Interviewer: The binder covers a largely helical patch on cytochrome c from Burkholderia territorii, along with the neighbouring loops. The target sequence is: MRASATRLLHRALMAAAASCAIGVPAHADGVTDTTLARQHWVLNCMGCHTATGDGIPGKVPPLANSLGYFTHLPAGREYVMRVPGASNSALSDQDLADVLNWVLTTMNRDALPHDFKPYTADEIAAHRRPAFSDVATVRARLVRELHERGIDGVSERY

The starting design, a 68-residue minibinder, is: QELDKDYIKLMGTARKIAKKALNNFQKKLRENSDGDDDDDDRNKKVEKMLDVLTLAMDILRILYFALQ

How do they meet?

Designer: Binder helix 2 runs along the target's T35, R38, V42 and M46, while helix 1 faces its Q39, L43 and G47. All structures and effects on binding here are computed, not measured. Each variant is compared with the template, the best design so far.

Interviewer: In helix 2, N43 rests on the target's T35, and L50 on its R38, Q39 and V42. Is N43I/L50D a predicted gain in affinity?

Designer: No, predicted affinity falls sharply, and no reliable pose emerges. Burying a charge in place of leucine is plausibly costly, but either mutation could be responsible.

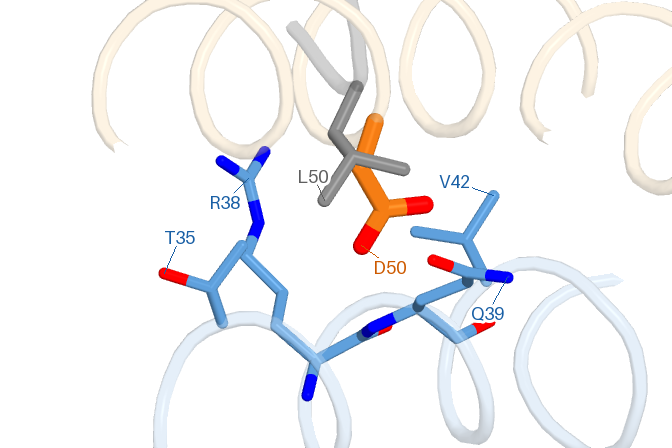
L50D laid onto the template's pose near target T35, R38, Q39 and V42, with the old side chain gray, the new one orange and target residues blue. Each close-up shows one of several predicted models, with close polar atoms joined by dashes; only those that persist from model to model count as bonds in the text.

Interviewer: Y7, in helix 1, hydrogen-bonds to the target's G47 backbone. I'm curious whether Y7F holds the target more firmly.

Designer: No, less firmly in the model. The pose shifts, and F7 lies against target I56. Phenylalanine lacks the hydroxyl, so the lost hydrogen bond is the likely cost.

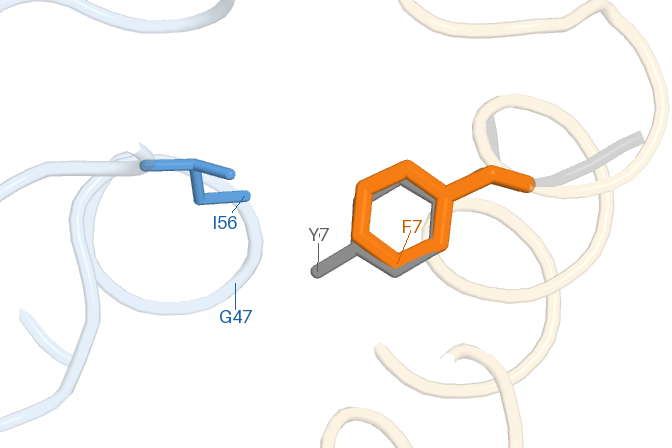
Y7F with target G47 and I56, the template laid onto the new pose.

Interviewer: E2, in the binder's opening loop, only grazes target K59, and D39 in helix 2 has no lasting contact. Can E2G/D39K out-bind the template?

Designer: Yes, it is predicted to, and it becomes the template. G2 forms a backbone hydrogen bond to K59, while K39 still has no steady partner. Glycine's flexibility may let the loop approach, though the changed charges could also matter, and neither mutation is isolated.

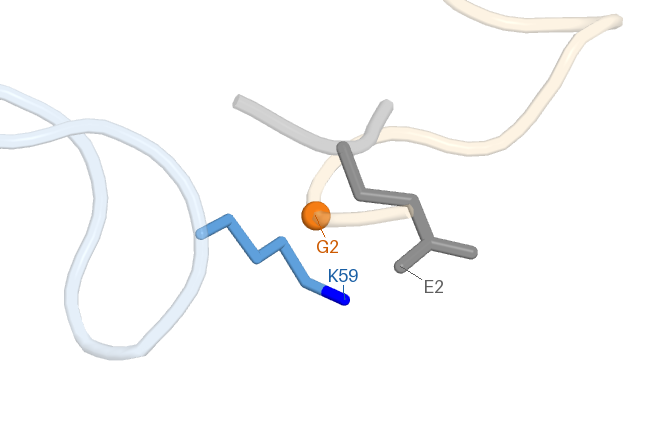
E2G beside target K59.

Interviewer: In the same loop, L3 sits against the target's C48, K59 and V60. Does L3Y strengthen binding?

Designer: No, predicted binding gets much weaker. Y3 holds no steady contact with the target, perhaps because the larger ring cannot fit where leucine does.

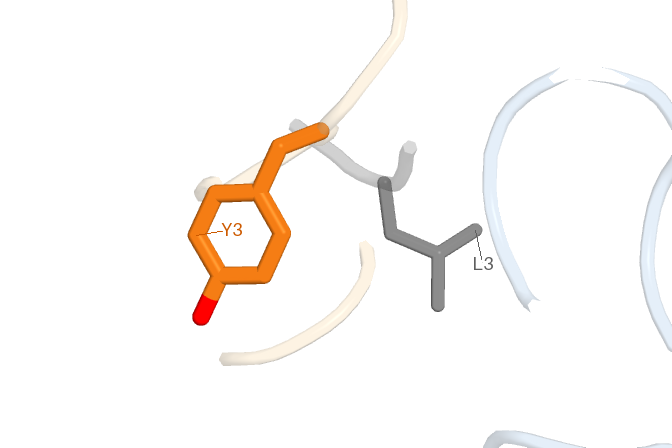
L3Y, the template laid onto the new pose, with no target residue near enough to draw.

Interviewer: L22 in helix 1 touches target Q39, and M57 in helix 2 touches target M46. What would you expect from L22Q/M57Y?

Designer: Expect weaker binding, likely. Q22 hydrogen-bonds to Q39 and reaches target L43, while Y57 meets target M46 and G47. The pose shifts: binder K19 and L53 gain contacts, but L3 leaves target C48 and V60. That trade may be unfavorable, and I cannot assign it to either mutation.

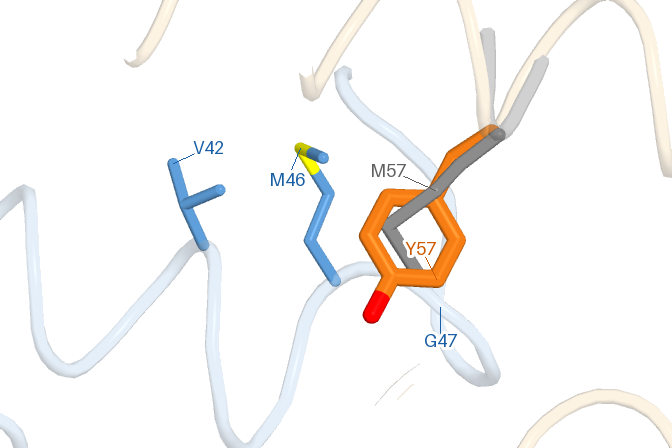
M57Y with target V42, M46 and G47, the template laid onto the new pose.

Interviewer: Back to the binder's N43, against target T35. Would you classify binding with N43T as increased, decreased or unchanged?

Designer: Essentially unchanged in the prediction, so the template stays. T43 keeps T35 and hydrogen-bonds to the target's T32 backbone. The pose shifts, and helix 1 picks up target L9, H10 and L13, yet these additions bring no clear benefit.

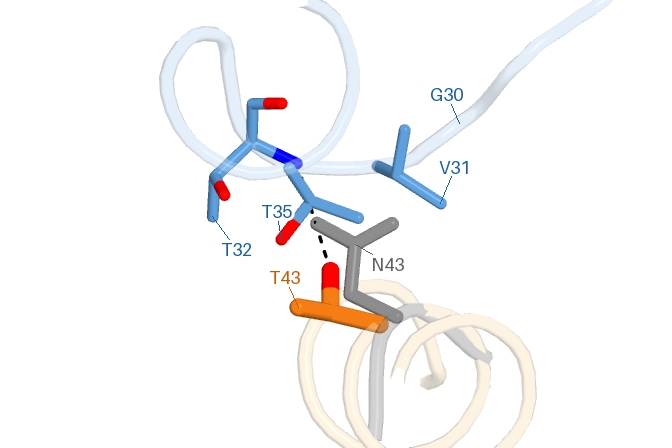
N43T with target G30, V31, T32 and T35, the template laid onto the new pose.

Interviewer: E47, in helix 2, packs against and hydrogen-bonds to target T35, and has a salt bridge and a backbone hydrogen bond with target R38. Is E47Y a gain-of-affinity mutation?

Designer: No, it greatly reduces predicted affinity. Y47 lies against T34, T35 and R38 and keeps the backbone bond, but the salt bridge and the bond to T35 disappear. A neutral ring is probably a poor substitute for a carboxylate beside arginine.

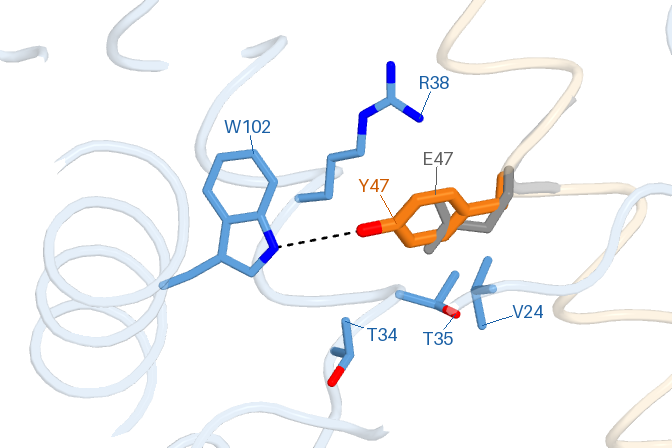
E47Y with target V24, T34, T35, R38 and W102, the template laid onto the new pose.

Interviewer: Q26 in helix 1 hydrogen-bonds to target Q39, and F65 in helix 2 rests on target I56. Does Q26A/F65V leave the target more firmly bound?

Designer: No, less firmly by prediction. Neither new residue keeps a steady contact. Both are presumably too short to reach, and either loss could account for the decline.

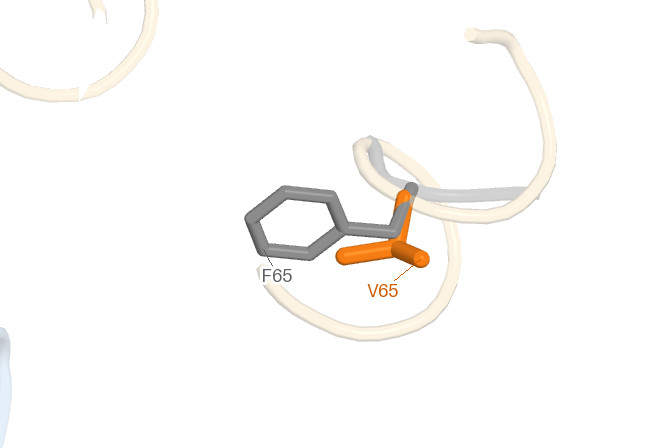
F65V, the template laid onto the new pose, with no target residue near enough to draw.

Interviewer: The binder's G2 has its backbone bond to target K59, and L22 leans on target Q39. Can G2P/L22D out-bind the template?

Designer: No, it falls far short in the model. P2 touches K59 without the hydrogen bond. D22 bonds to Q39, but the pose shifts and binder Q26 loses its own bond to that residue. Proline's rigid backbone and aspartate's charge are both plausible causes.

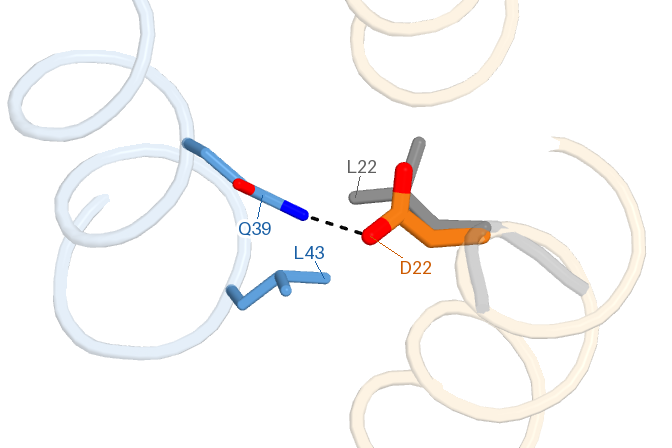
L22D with target Q39 and L43, the template laid onto the new pose.

Interviewer: Take L22 on target Q39 again, together with E47 on target T35 and R38. Does L22Q/E47D strengthen binding?

Designer: No, computed binding gets much weaker. Q22 adds a hydrogen bond to Q39, and D47 keeps every kind of contact glutamate makes, so the contacts don't explain the result. Aspartate is shorter and less suited to helices, but L22Q may contribute too.

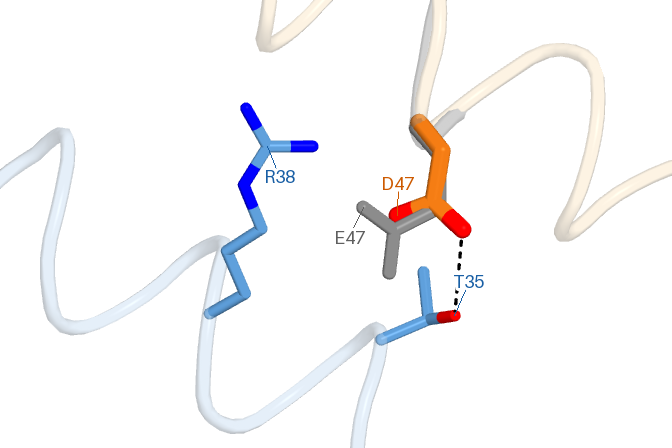
E47D with target T35 and R38, the template laid onto the new pose.

Interviewer: What would you expect from L22R alone, replacing that same leucine against target Q39?

Designer: Weaker binding is the prediction. R22 hydrogen-bonds to Q39 and touches target L43, while binder L3 loses target C48 and V60. Every polar replacement at 22 gains a bond to Q39 yet belongs to a poorer variant. That suggests a nonpolar side chain suits the spot, though only arginine is seen alone.

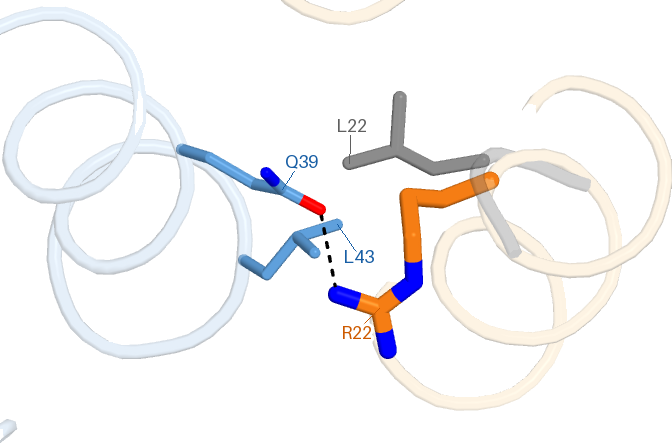
L22R with target Q39 and L43, the template laid onto the new pose.

Interviewer: The binder's L50 nestles among target R38, Q39 and V42. Is binding with L50H increased, decreased or unchanged?

Designer: Decreased, according to the model. H50 keeps those neighbours, adds target T35 and hydrogen-bonds to Q39, and the pose shifts so that binder N43 reaches target T32. V42 and the nonpolar stems of R38 and Q39 probably prefer leucine to a polar group, which would also fit the L50D variant.

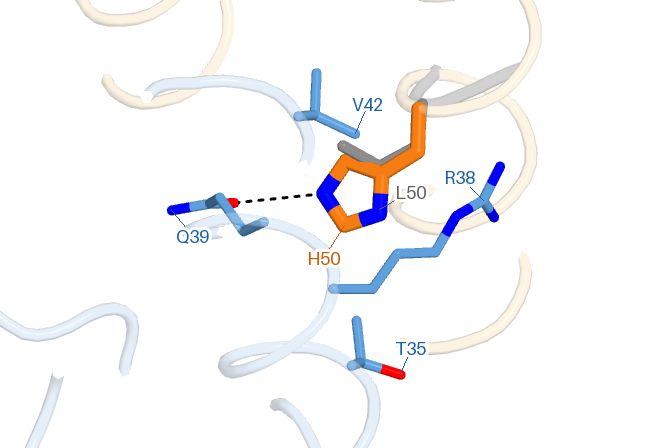
L50H with target T35, R38, Q39 and V42, the template laid onto the new pose.

Interviewer: R15, in helix 1, lies against target L43. Is R15H a gain-of-affinity mutation?

Designer: Yes, predicted affinity improves greatly, and this becomes the template. H15 contacts target L43, N44, C45 and G47 and hydrogen-bonds to the G47 backbone. The compact ring seems to fit closely where arginine does not. As the pose shifts, binder I8 meets target C48, K19 bonds to target N44, and F65 reaches target K59. Binder L3 gives up its contacts, so they appear dispensable in this arrangement.

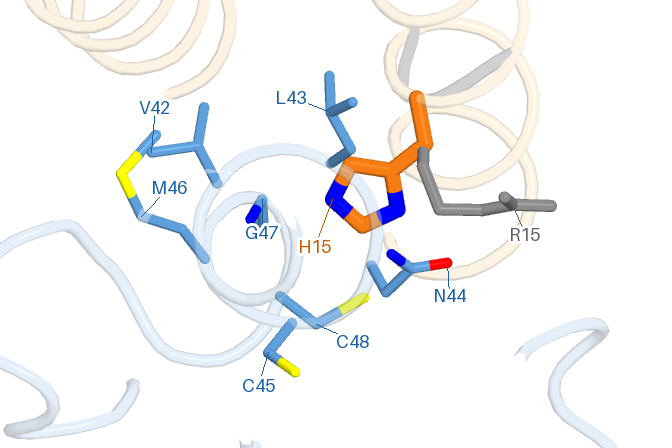
R15H with the target stretch from V42 to C48, the previous template laid onto the new pose.

Interviewer: Binder Y7 now lies on target C48 and I56 while bonding to G47, and A18 in helix 1 just brushes target L43. I'm curious whether Y7K/A18G binds more firmly.

Designer: No, far less firmly in the prediction, which cannot settle on a pose. Lysine removes the aromatic ring, and glycine tends to loosen a helix, so either could do the damage.

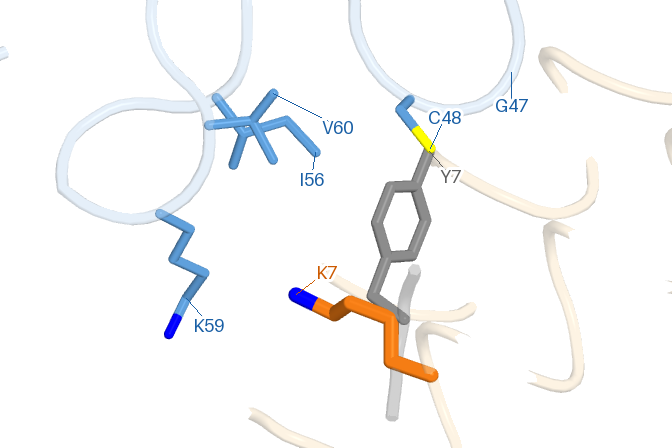
Y7K laid onto the template's pose near target G47, C48, I56, K59 and V60.

Interviewer: Binder N43 still touches target T35. Can N43T out-bind this newer template?

Designer: No, the prediction is roughly a tie, and the template stays. T43 again bonds to the target's T32 backbone. With a shifted pose, binder Q1, K39 and V46 reach target Y158, T32 and V31, respectively. This position seems to accept either small polar residue.

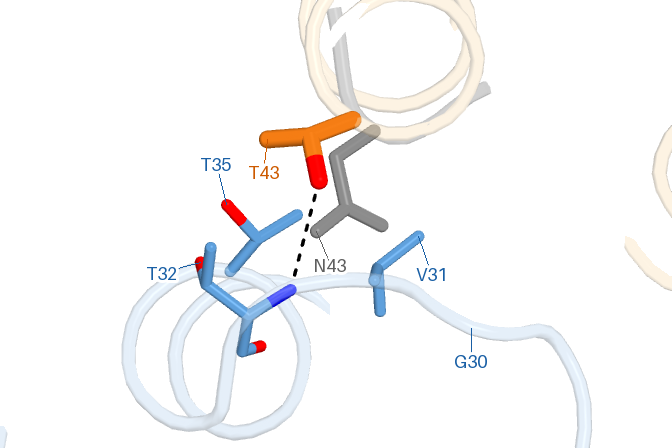
N43T with target G30, V31, T32 and T35, the template laid onto the new pose.

Interviewer: In helix 2, L53 skims target V42, L43 and M46, and T54 rests on M46. Does L53I/T54V strengthen binding?

Designer: No, modelled binding gets weaker. I53 settles on V42, and V54 on both V42 and M46. Those look like reasonable hydrophobic pairings, so the contacts leave the decline unexplained.

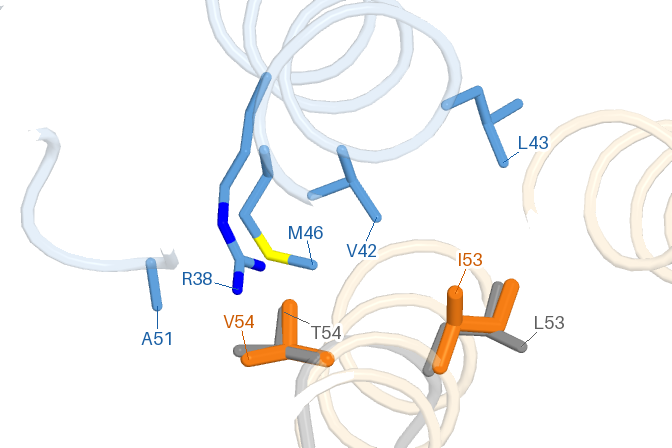
L53I/T54V with target R38, V42, L43, M46 and A51.

Interviewer: What would you expect from L53I alone, where leucine only skims that same target patch?

Designer: Expect roughly unchanged binding, so the template stays. I53 again meets target V42. This points to T54V, alone or in combination, as the cost in the previous variant. Threonine and valine are similar in shape, so the hydroxyl may matter, although no hydrogen bond from it to the target appears.

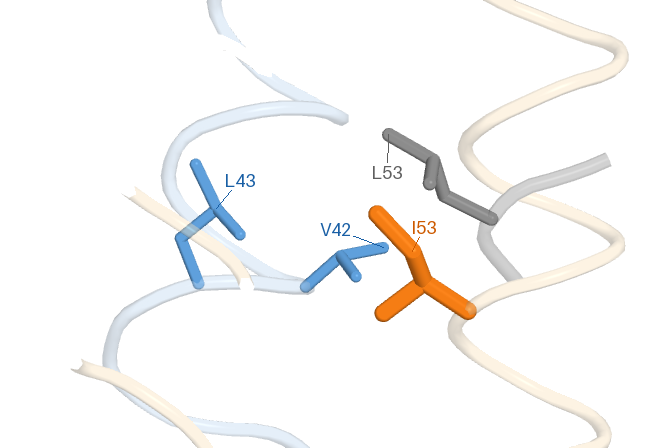
L53I with target V42 and L43.

Interviewer: Which design comes out best overall?

Designer: The one carrying E2G/R15H/D39K. It is predicted to bind far better than the start, with a confidently modelled interface. Its sequence is: QGLDKDYIKLMGTAHKIAKKALNNFQKKLRENSDGDDDKDDRNKKVEKMLDVLTLAMDILRILYFALQ

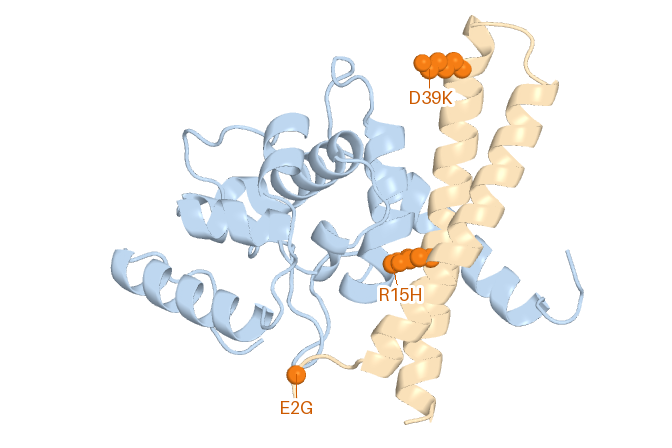
The final complex, with the target pale blue, the binder pale orange and the side chains that differ from the start as orange spheres.

Interviewer: What does this target want from a binder?

Designer: The predictions favor hydrogen bonds to the target's G47 backbone from a compact histidine at binder position 15 and a tyrosine at 7. They favor glutamate at 47, paired with target T35 and R38, and leucine at 22 and 50, on either side of target Q39. Glutamine at 26, threonine at 54, methionine at 57 and phenylalanine at 65 look worth keeping, as does the G2/K39 pair, though that evidence comes from combined mutations. Threonine is tolerated at 43, and isoleucine at 53.

They disfavor bulky rings at 3 or 47, removing Y7's hydroxyl, and trading the leucines at 22 or 50 for polar residues. An extra hydrogen bond often fails to improve predicted binding when it replaces well-fitted nonpolar packing.